A leucine on a strand of the target, flanked by glycines, lay at the centre of this binding site. The target was ATP-dependent DNA helicase II from Actinomycetota, possibly just one domain of it, and the binder was a nanobody. All the structures and binding effects described here were computed, and none was measured.

Target sequence: MKPRASGQRRVIPGSPFNVPDPGPGESYDIDDQVVHDRHGLGRVIEKTGDHEVVVNFGSTCRRIPLPSTKLTKL

Starting nanobody: QVQLQESGGGLVQPGGSLRLSCAASGRTSSDYAFSWFRQAPGKEREFVATALESGGITFYADSVQGRFTVSRDNAKNTVYLQMNSLKPEDTAVYYCAINMFTSRRKPKVYWGQGTQVTVSS

Predicted starting complex, target first:
């Protein structure tokens, strides 16, 4: 049985600080253009506080919980 | 009103390479991106890569990062996908798309017809 290696955070031995959590730059506003790892380019059309956005990807609209590691603001 | 024509698909062995092309014709806005998607049988269509109009800015799905390279030739209104180190799980119909952003209206997405890529021994 092969052990399974998963994607890993960068850990730098001897560093006083490991990679920090993603910062507040992941906040989203209506009309922001975004890229999703599975769905591609889209535009934010709704937001619910800081917990969720709805993104129109053209052929579908999807509700995306926040924070999301799969969503990038352009 | 935009037409997309893909080419370059085919059969290739694991570890091989293919280069896909997609030419756009018709009227486009000045504010568009080329994207590649793929769909394997029984699966949802999934994002592969995008090239924004300006600045050489590209984005890749995690599953293809480092193996695929998207580029565009704006003079020819053409996008390319160089696919290296191909794996059987890359087998899919590959679709070209143009995404035109509008400020508060439905985004327009134009799709090509797709080109089959098969990675098999």
């Amino acid at each position: 049985m092969k052990p399974r290696a998963s994607g890993q955070r960068r850990v730098i031995p001897g560093s006083p600080f490991n990679v920090p959590d993603p910062g507040p730059g992941e906040s989203y506003d209506i009309d922001d253009q975004v890229v999703h790892d599975r769905h591609g380019l889209g535009r934010v059309i709704e937001k619910t506080g800081d917990h969720e956005v709805v993104v129109n990807f053209g052929s579908t609209c999807r509700r995306i919980p926040l924070p999301s590691t799969k969503l990038t603001k352009l | 009103q935009v037409q997309l024509q893909e080419s370059g698909g085919g059969l290739v062995q694991p570890g091989g390479s293919l280069r896909l092309s997609c030419a756009a014709s018709g009227r486009t806005s000045s504010d568009y991106a080329f994207s590649w998607f793929r769909q394997a049988p029984g699966k949802e269509r999934e994002f592969v890569a995008t090239a924004l109009e300006s600045g050489g800015i590209t984005f890749y799905a995690d599953s293809v990062q480092g193996r695929f390279t998207v580029s565009r030739d704006n003079a020819k209104n053409t996008v390319y996908l160089q696919m290296n180190s191909l794996k059987p799980e890359d087998t899919a119909v590959y679709y070209c798309a143009i995404n035109m952003f509008t400020s508060r209206r439905k985004p327009k997405v134009y799709w090509g017809q797709g080109t089959q890529v098969t990675v098999s021994s």

Numbering runs sequentially along each chain, with no antibody scheme. The central leucine was the target's Leu41, and the binder surrounded it with Thr50 and Leu52 from CDR2 and Asn99 and Phe101 from CDR3. The framework's Phe47 lay along target Val35 and Asp37 through Gly40, while binder Glu44 and Glu46 formed salt bridges with target Arg62 and Arg38. Each design made swaps in the current lead, initially this nanobody, and was compared with it.

The first design changed leucine 52 to isoleucine, asparagine 99 to leucine and phenylalanine 101 to valine, and its predicted affinity was far lower. All three original residues had packed against target Leu41, with Phe101 also reaching Gln33. The variant could not be placed reliably, but the replacements were all hydrophobic, so greasiness alone was evidently not enough.

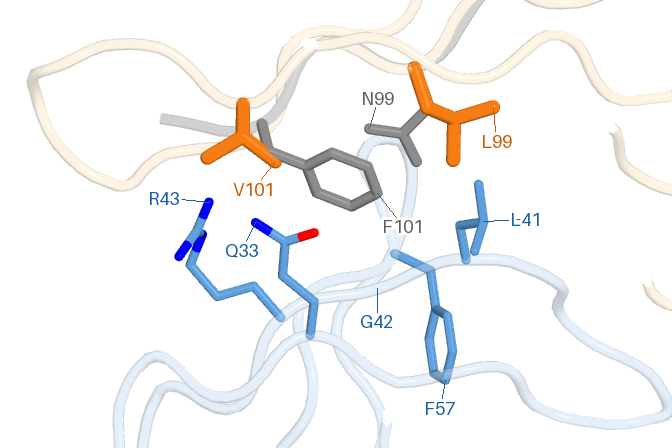
Phenylalanine 101 to valine and asparagine 99 to leucine, laid onto the earlier pose near target Gln33 and Leu41, with old side chains gray, new ones orange and target residues blue. Only one of the repeated predictions is pictured each time, with dashes for its possible hydrogen bonds; some don't hold up in repeat predictions, and the text doesn't count them.

Swapping phenylalanine 101 to glutamine and arginine 104 to lysine was predicted to weaken binding greatly, and no trustworthy pose emerged. Arg104 had only grazed target Asp31, and lysine kept its charge, so the likelier cost was losing the aromatic ring over target Leu41.

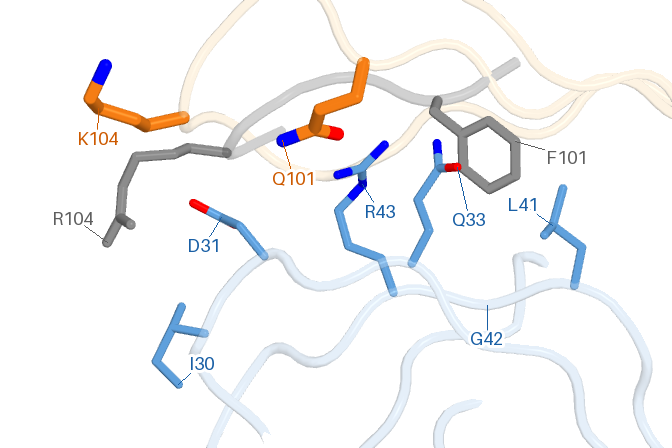
Phenylalanine 101 to glutamine and arginine 104 to lysine, with target Asp31, Gln33 and Leu41.

With leucine 52 to alanine, serine 103 to arginine and proline 107 to isoleucine, the design ranked far lower. Its placement was uncertain, leaving only the old contacts to go on. Alanine shortened a side chain that had rested on target Leu41, and arginine put a positive charge where serine had brushed target Arg43. Pro107 had hardly engaged target Asn56 and Gly58.

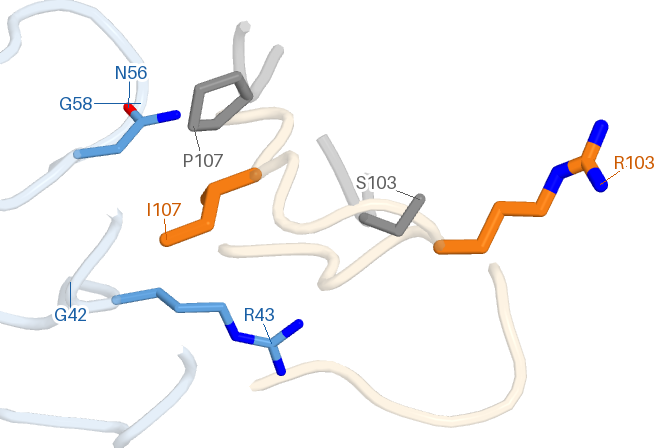
Proline 107 to isoleucine and serine 103 to arginine, near target Arg43, Asn56 and Gly58.

Changing arginine 105 to histidine, proline 107 to isoleucine and valine 109 to isoleucine raised predicted affinity. Ile107 packed against target Leu41, Gly42, Asn56 and Phe57, a surface proline had left largely unused. His105 hydrogen-bonded to target Asp31 through both backbone and side chain, where arginine had made no lasting contact, and Ile109 stayed on target Gly58. Target Arg43 also gained packing from Phe101 and hydrogen bonds from the backbone of Ser103 and Lys106. CDR3 seemed to have settled more closely as a whole, and all three swaps were carried forward.

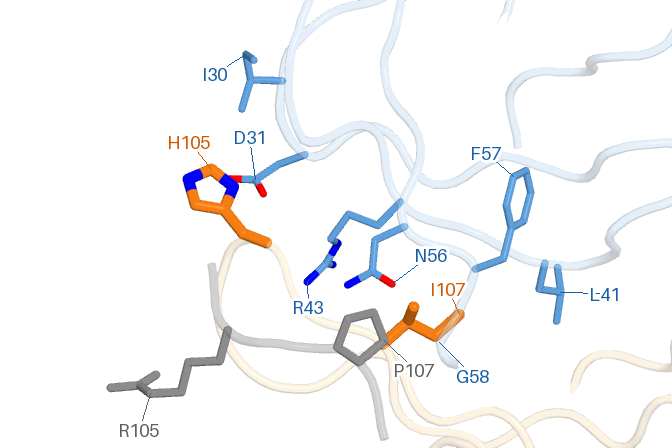
Proline 107 to isoleucine and arginine 105 to histidine, with target Asp31, Leu41, Asn56 and Phe57.

Phenylalanine 59 to methionine with phenylalanine 101 to aspartate was predicted to destabilize the complex severely. No dependable pose was found. Phe59 had covered target Val35 and Leu74, and Phe101 had covered target Gln33, Leu41 and Arg43. An aspartate might in principle pair with that arginine, but it would put a charge against the leucine.

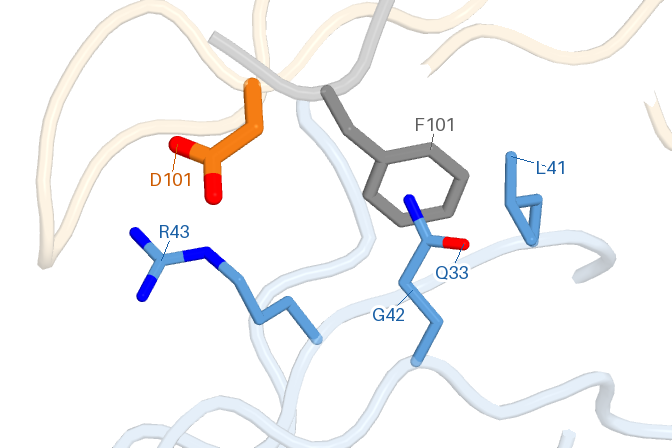
Phenylalanine 101 to aspartate, beside target Gln33, Leu41 and Arg43.

Predicted affinity fell steeply with alanine 33 to leucine, threonine 50 to tyrosine and lysine 106 to leucine. Ala33 and Thr50 both faced target Leu41, and enlarging them together may have overfilled the space. Lys106 had bonded to target Arg43 through its backbone. With the new pose unresolved, crowding remained a guess.

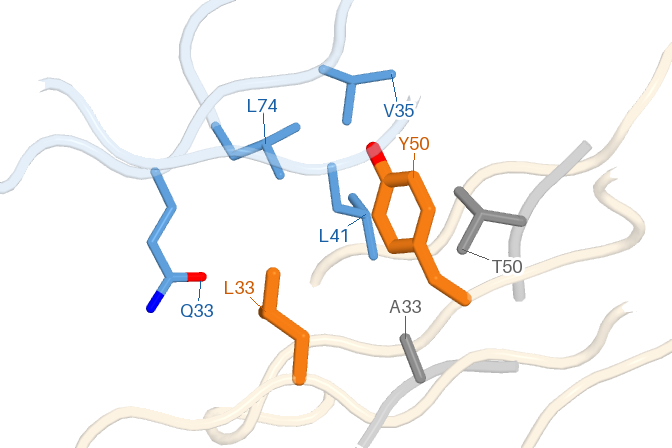
Threonine 50 to tyrosine and alanine 33 to leucine, near target Val35, Leu41 and Leu74.

A design combining phenylalanine 101 to glutamine and isoleucine 109 to glutamine ranked far below the current lead and lacked a convincing pose. Polar amides replaced the ring over target Leu41 and the branched chain on target Gly58. Both were probably poor substitutes for nonpolar packing.

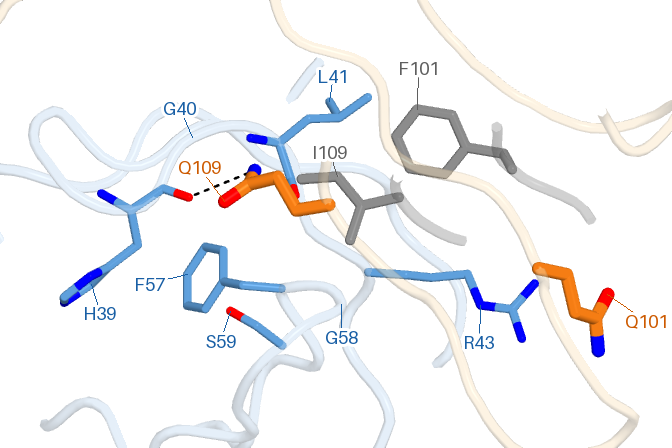
Isoleucine 109 to glutamine and phenylalanine 101 to glutamine, with target Leu41, Arg43 and Gly58.

Phenylalanine 59 to tryptophan and asparagine 99 to phenylalanine left predicted affinity about the same. Trp59 kept target Val35 but traded Leu74 for Thr72, and Phe99 packed on target Leu41 as asparagine had. CDR3 picked up packing on target Ile30, Ile45 and Gly58, while the Glu44 salt bridge and the His105 backbone bond disappeared. There was apparently room for larger rings, but no net benefit, and the lead stood.

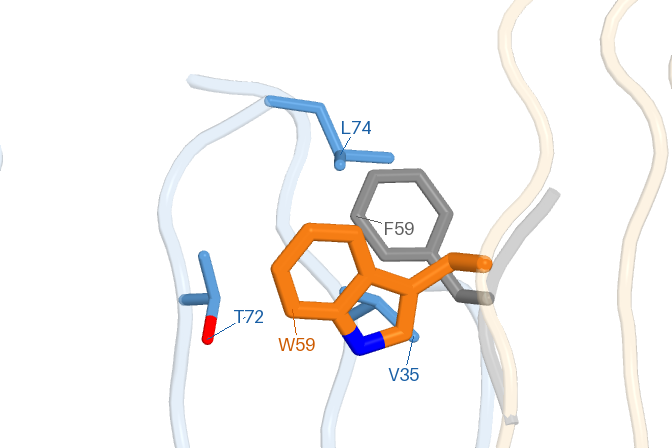
Phenylalanine 59 to tryptophan, among target Val35, Thr72 and Leu74.

Binding was predicted to weaken after swapping phenylalanine 101 to threonine, serine 103 to isoleucine and lysine 106 to glutamine. Thr101 only skimmed target Arg43, and neither Ile103 nor Gln106 kept its backbone bond to that residue. The unchanged Ile107 also came off target Leu41 and Asn56, suggesting that the loop's contacts depended on one another.

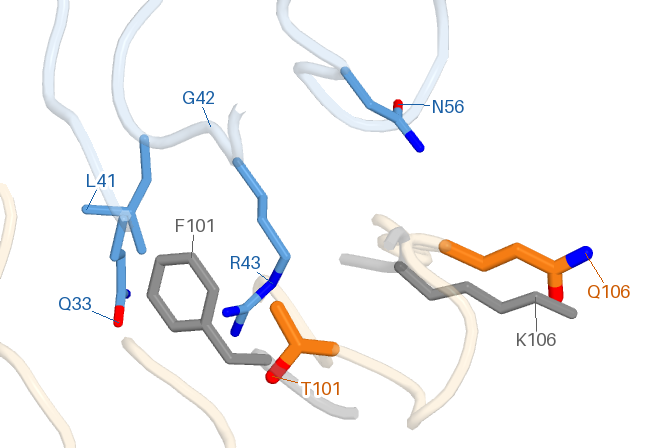
Phenylalanine 101 to threonine and lysine 106 to glutamine, with target Leu41, Arg43 and Asn56.

Phenylalanine 101 to glutamine, arginine 104 to asparagine and isoleucine 109 to tyrosine gave a much lower predicted affinity. Gln101 hydrogen-bonded to target Gln33, and Tyr109 to the backbone of target Leu41 while staying on Gly58. However, the ring's packing was gone, Asn104 left target Asp31, and the loop lost its backbone bonds to target Arg43 and Asp31. The new polar contacts apparently could not repay those losses.

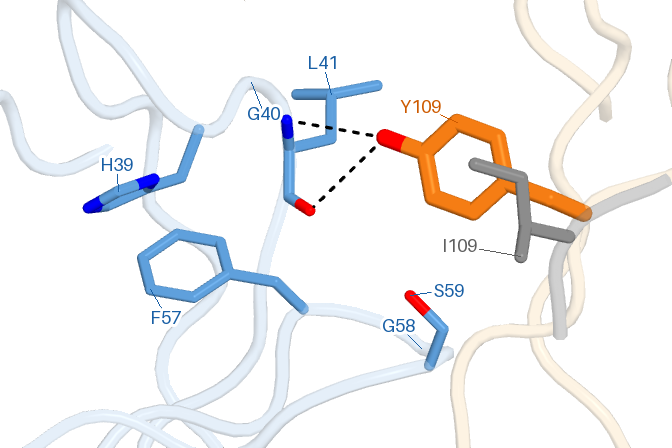
Isoleucine 109 to tyrosine, near target Leu41, Phe57 and Gly58.

The design with asparagine 99 to histidine, arginine 104 to lysine and lysine 106 to threonine ranked lower. His99 still packed on target Leu41, but Lys104 made only glancing contact with target Asp31, and Thr106 no longer bonded to target Arg43. The Ser103 and His105 backbone bonds went too, as did a hydrogen bond from framework Trp111 to target Ser59. Keeping a positive charge at 104 was not enough to hold this arrangement.

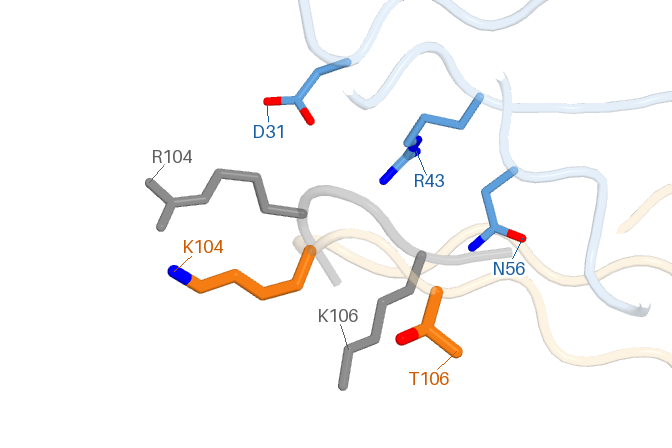
Arginine 104 to lysine and lysine 106 to threonine, with target Asp31, Arg43 and Asn56.

Swapping isoleucine 57 to arginine and histidine 105 to arginine was predicted to strengthen binding. Arg57 in CDR2 just reached target Leu74, where isoleucine had made no stable contact. Arg105 gave up histidine's side-chain bond to target Asp31, but packed on target Ile30 and Ile45 and bonded through its backbone to Asp31 and Asn56. This same arginine had been idle in the starting nanobody, so its usefulness probably depended on the surrounding swaps, perhaps Ile107 especially. The design became the current lead.

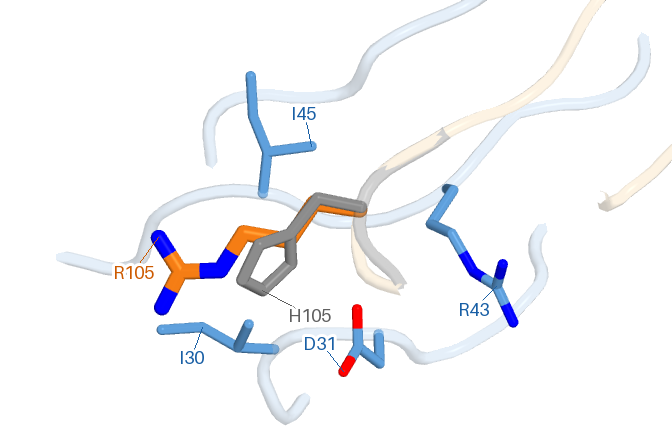
Histidine 105 to arginine, among target Ile30, Asp31, Arg43 and Ile45.

Leucine 52 to methionine with threonine 102 to isoleucine lowered predicted affinity. Met52 touched target Leu41 and Leu74 just as leucine had, and position 102 lost only a marginal contact with target Arg43, so the local changes explained little. Further along CDR3, Arg105 lost target Ile30 and its backbone bond to Asp31, and Lys106 lost its bond to target Arg43.

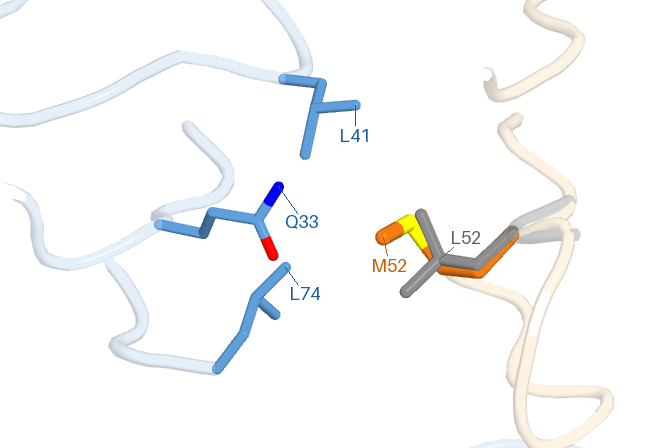
Leucine 52 to methionine near target Gln33, Leu41 and Leu74, with the old binder laid onto the new pose.

Alanine 33 to isoleucine and leucine 52 to alanine were together predicted to destabilize the complex greatly. Ile33 now packed on target Leu41, but Ala52 reached neither that residue nor Leu74, and Thr50 lost its contact with the central leucine too. Arg57 gained packing and a hydrogen bond at target Leu74. Added bulk in CDR1 seemingly could not replace the packing lost from CDR2.

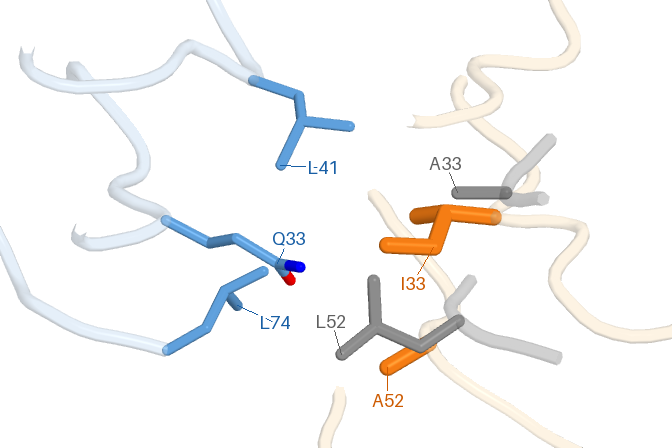
Alanine 33 to isoleucine and leucine 52 to alanine, with target Gln33, Leu41 and Leu74.

Serine 29 to phenylalanine, leucine 52 to methionine and serine 103 to threonine produced a design that ranked far lower. Position 29 had no regular contact before or after, and Met52 again kept leucine's partners. Thr103 lost the backbone bond to target Arg43, while Thr50 slipped off target Leu41 and Phe101 off target Gln33. Branching at 103 may have disturbed the loop, though the contacts hardly accounted for so large a drop.

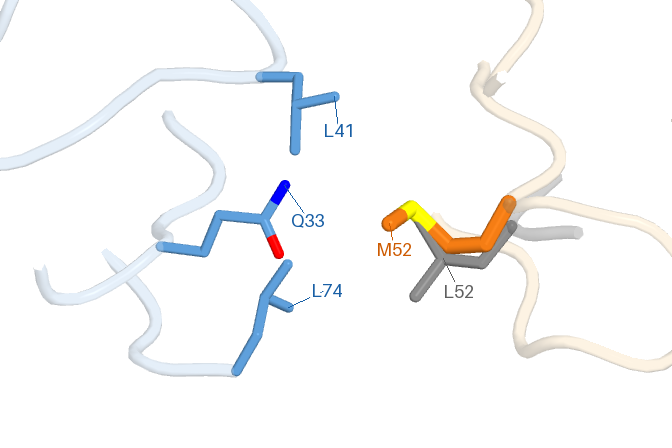
Leucine 52 to methionine, beside target Gln33, Leu41 and Leu74.

Predicted affinity was lower with arginine 57 to glycine and serine 103 to alanine. Gly57 gave up a faint contact with target Leu74, and Ala103 lost the bond to target Arg43. The Arg105 backbone bond to target Asp31, the Lys106 bond to Arg43 and the Ile107 packing on Leu41 also vanished. Since even alanine failed to keep serine's backbone bond, the hydroxyl may have helped shape the loop, although the swap was never tried alone.

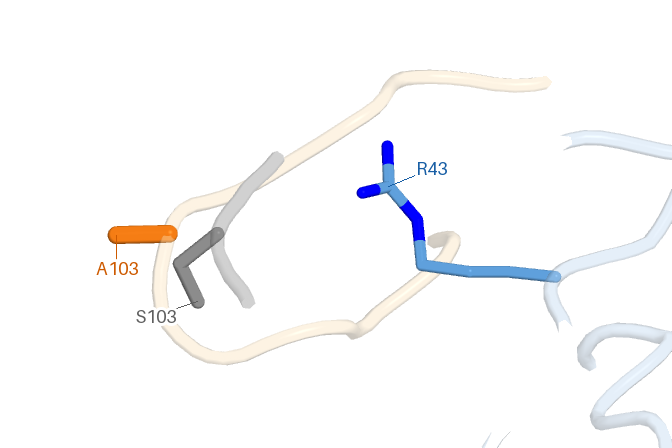
Serine 103 to alanine, next to target Arg43.

A design carrying alanine 33 to proline, asparagine 99 to histidine and threonine 102 to isoleucine ranked about level with the current lead and was not carried forward. Pro33 and His99 packed on target Leu41 while Thr50 came away, and Ile102 made no persistent contact. Arg105 exchanged its hold on target Ile30 and Asp31 for a salt bridge with the target's Glu46. Because His99 and Ile102 were tolerated here, their companion swaps looked the likelier causes of the earlier declines.

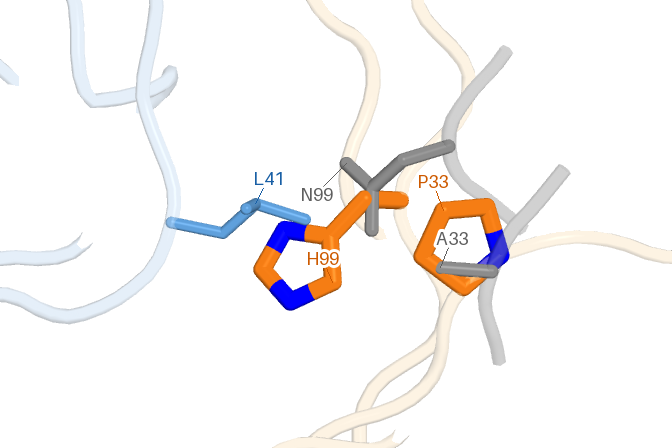
Asparagine 99 to histidine and alanine 33 to proline, around target Leu41.

Changing arginine 57 to lysine, arginine 104 to asparagine and arginine 105 to asparagine was predicted to weaken binding. Lys57 did not reach the target, and Asn104 lost both the packing and the salt bridge that arginine made with target Asp31. Asn105 still engaged target Asp31, Ile45 and Asn56 but not Ile30, and Ser103 lost its backbone bond. Short, neutral amides seemed to supply only part of what the arginines had offered.

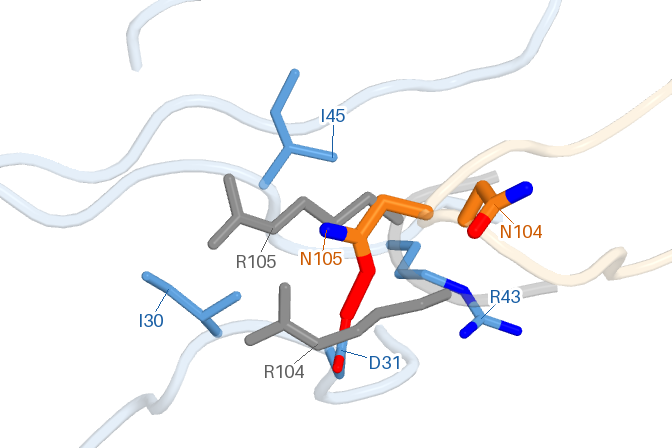
Arginine 105 to asparagine and arginine 104 to asparagine, with target Ile30, Asp31 and Ile45.

Serine 35 to alanine, arginine 57 to lysine and asparagine 99 to glycine sharply reduced predicted affinity. Ala35 gained packing on target Leu41, but Gly99 scarcely touched it, and Lys57 again lost contact. The binder shifted: its Phe37 moved from target His39 to Gly40, and the Phe47 backbone bond moved from target Arg38 to Asp37. Removing the side chain at 99 may have left a gap that let the interface slide.

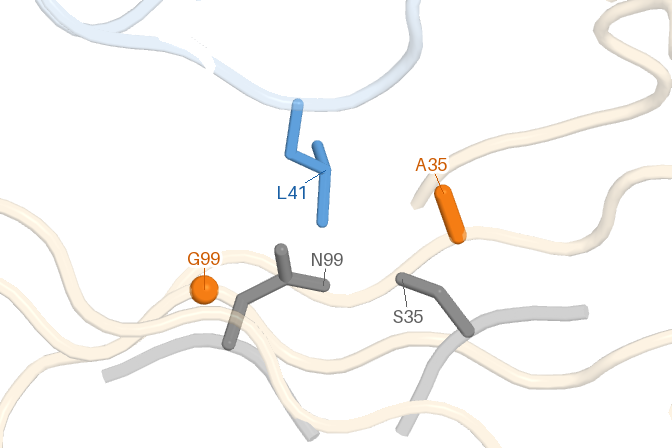
Asparagine 99 to glycine and serine 35 to alanine, around target Leu41.

The best design overall was therefore the lead established when Arg57 entered and Arg105 returned. It ranked far above the start, had a confidently predicted interface, and differed from the start only by isoleucine 57 to arginine, proline 107 to isoleucine and valine 109 to isoleucine.

Final nanobody: QVQLQESGGGLVQPGGSLRLSCAASGRTSSDYAFSWFRQAPGKEREFVATALESGGRTFYADSVQGRFTVSRDNAKNTVYLQMNSLKPEDTAVYYCAINMFTSRRKIKIYWGQGTQVTVSS

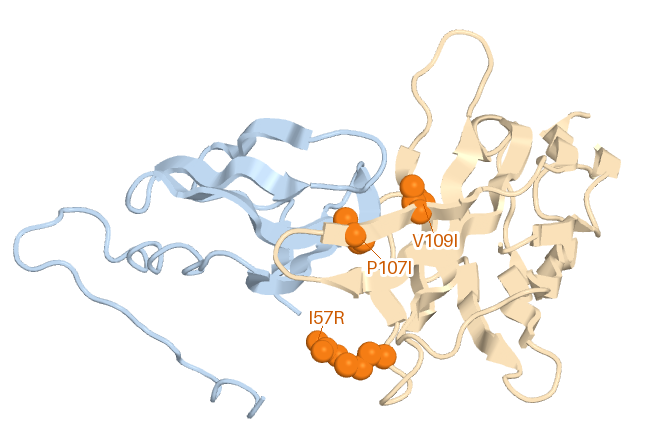
The whole final complex, with the target pale blue, the binder pale orange and the side chains that differ from the start as orange spheres.

The predictions favored a well-fitted, largely nonpolar collar around target Leu41, built from binder Thr50, Leu52, Phe101 and Ile107. Every design that replaced Leu52 or Phe101 ranked lower, though always alongside other swaps. Position 99 accepted asparagine, histidine or phenylalanine, and position 59 accepted either phenylalanine or tryptophan against target Val35. Isoleucine suited position 109 over target Gly58, and the framework's Phe47 and salt bridges anchored the other side of the site.

On the polar edge, the predictions favored a CDR3 that offered its backbone to target Arg43 through Ser103 and Lys106, with Arg104 pairing with target Asp31 and Arg105 lying across target Ile30 and Ile45. They argued against small or polar residues at 101, shortening 52, glycine at 99 and enlarging 33 and 50 together. They also argued against replacing Ser103, Arg104 or Lys106, even with close relatives, since the loop's hydrogen bonds tended to be lost together.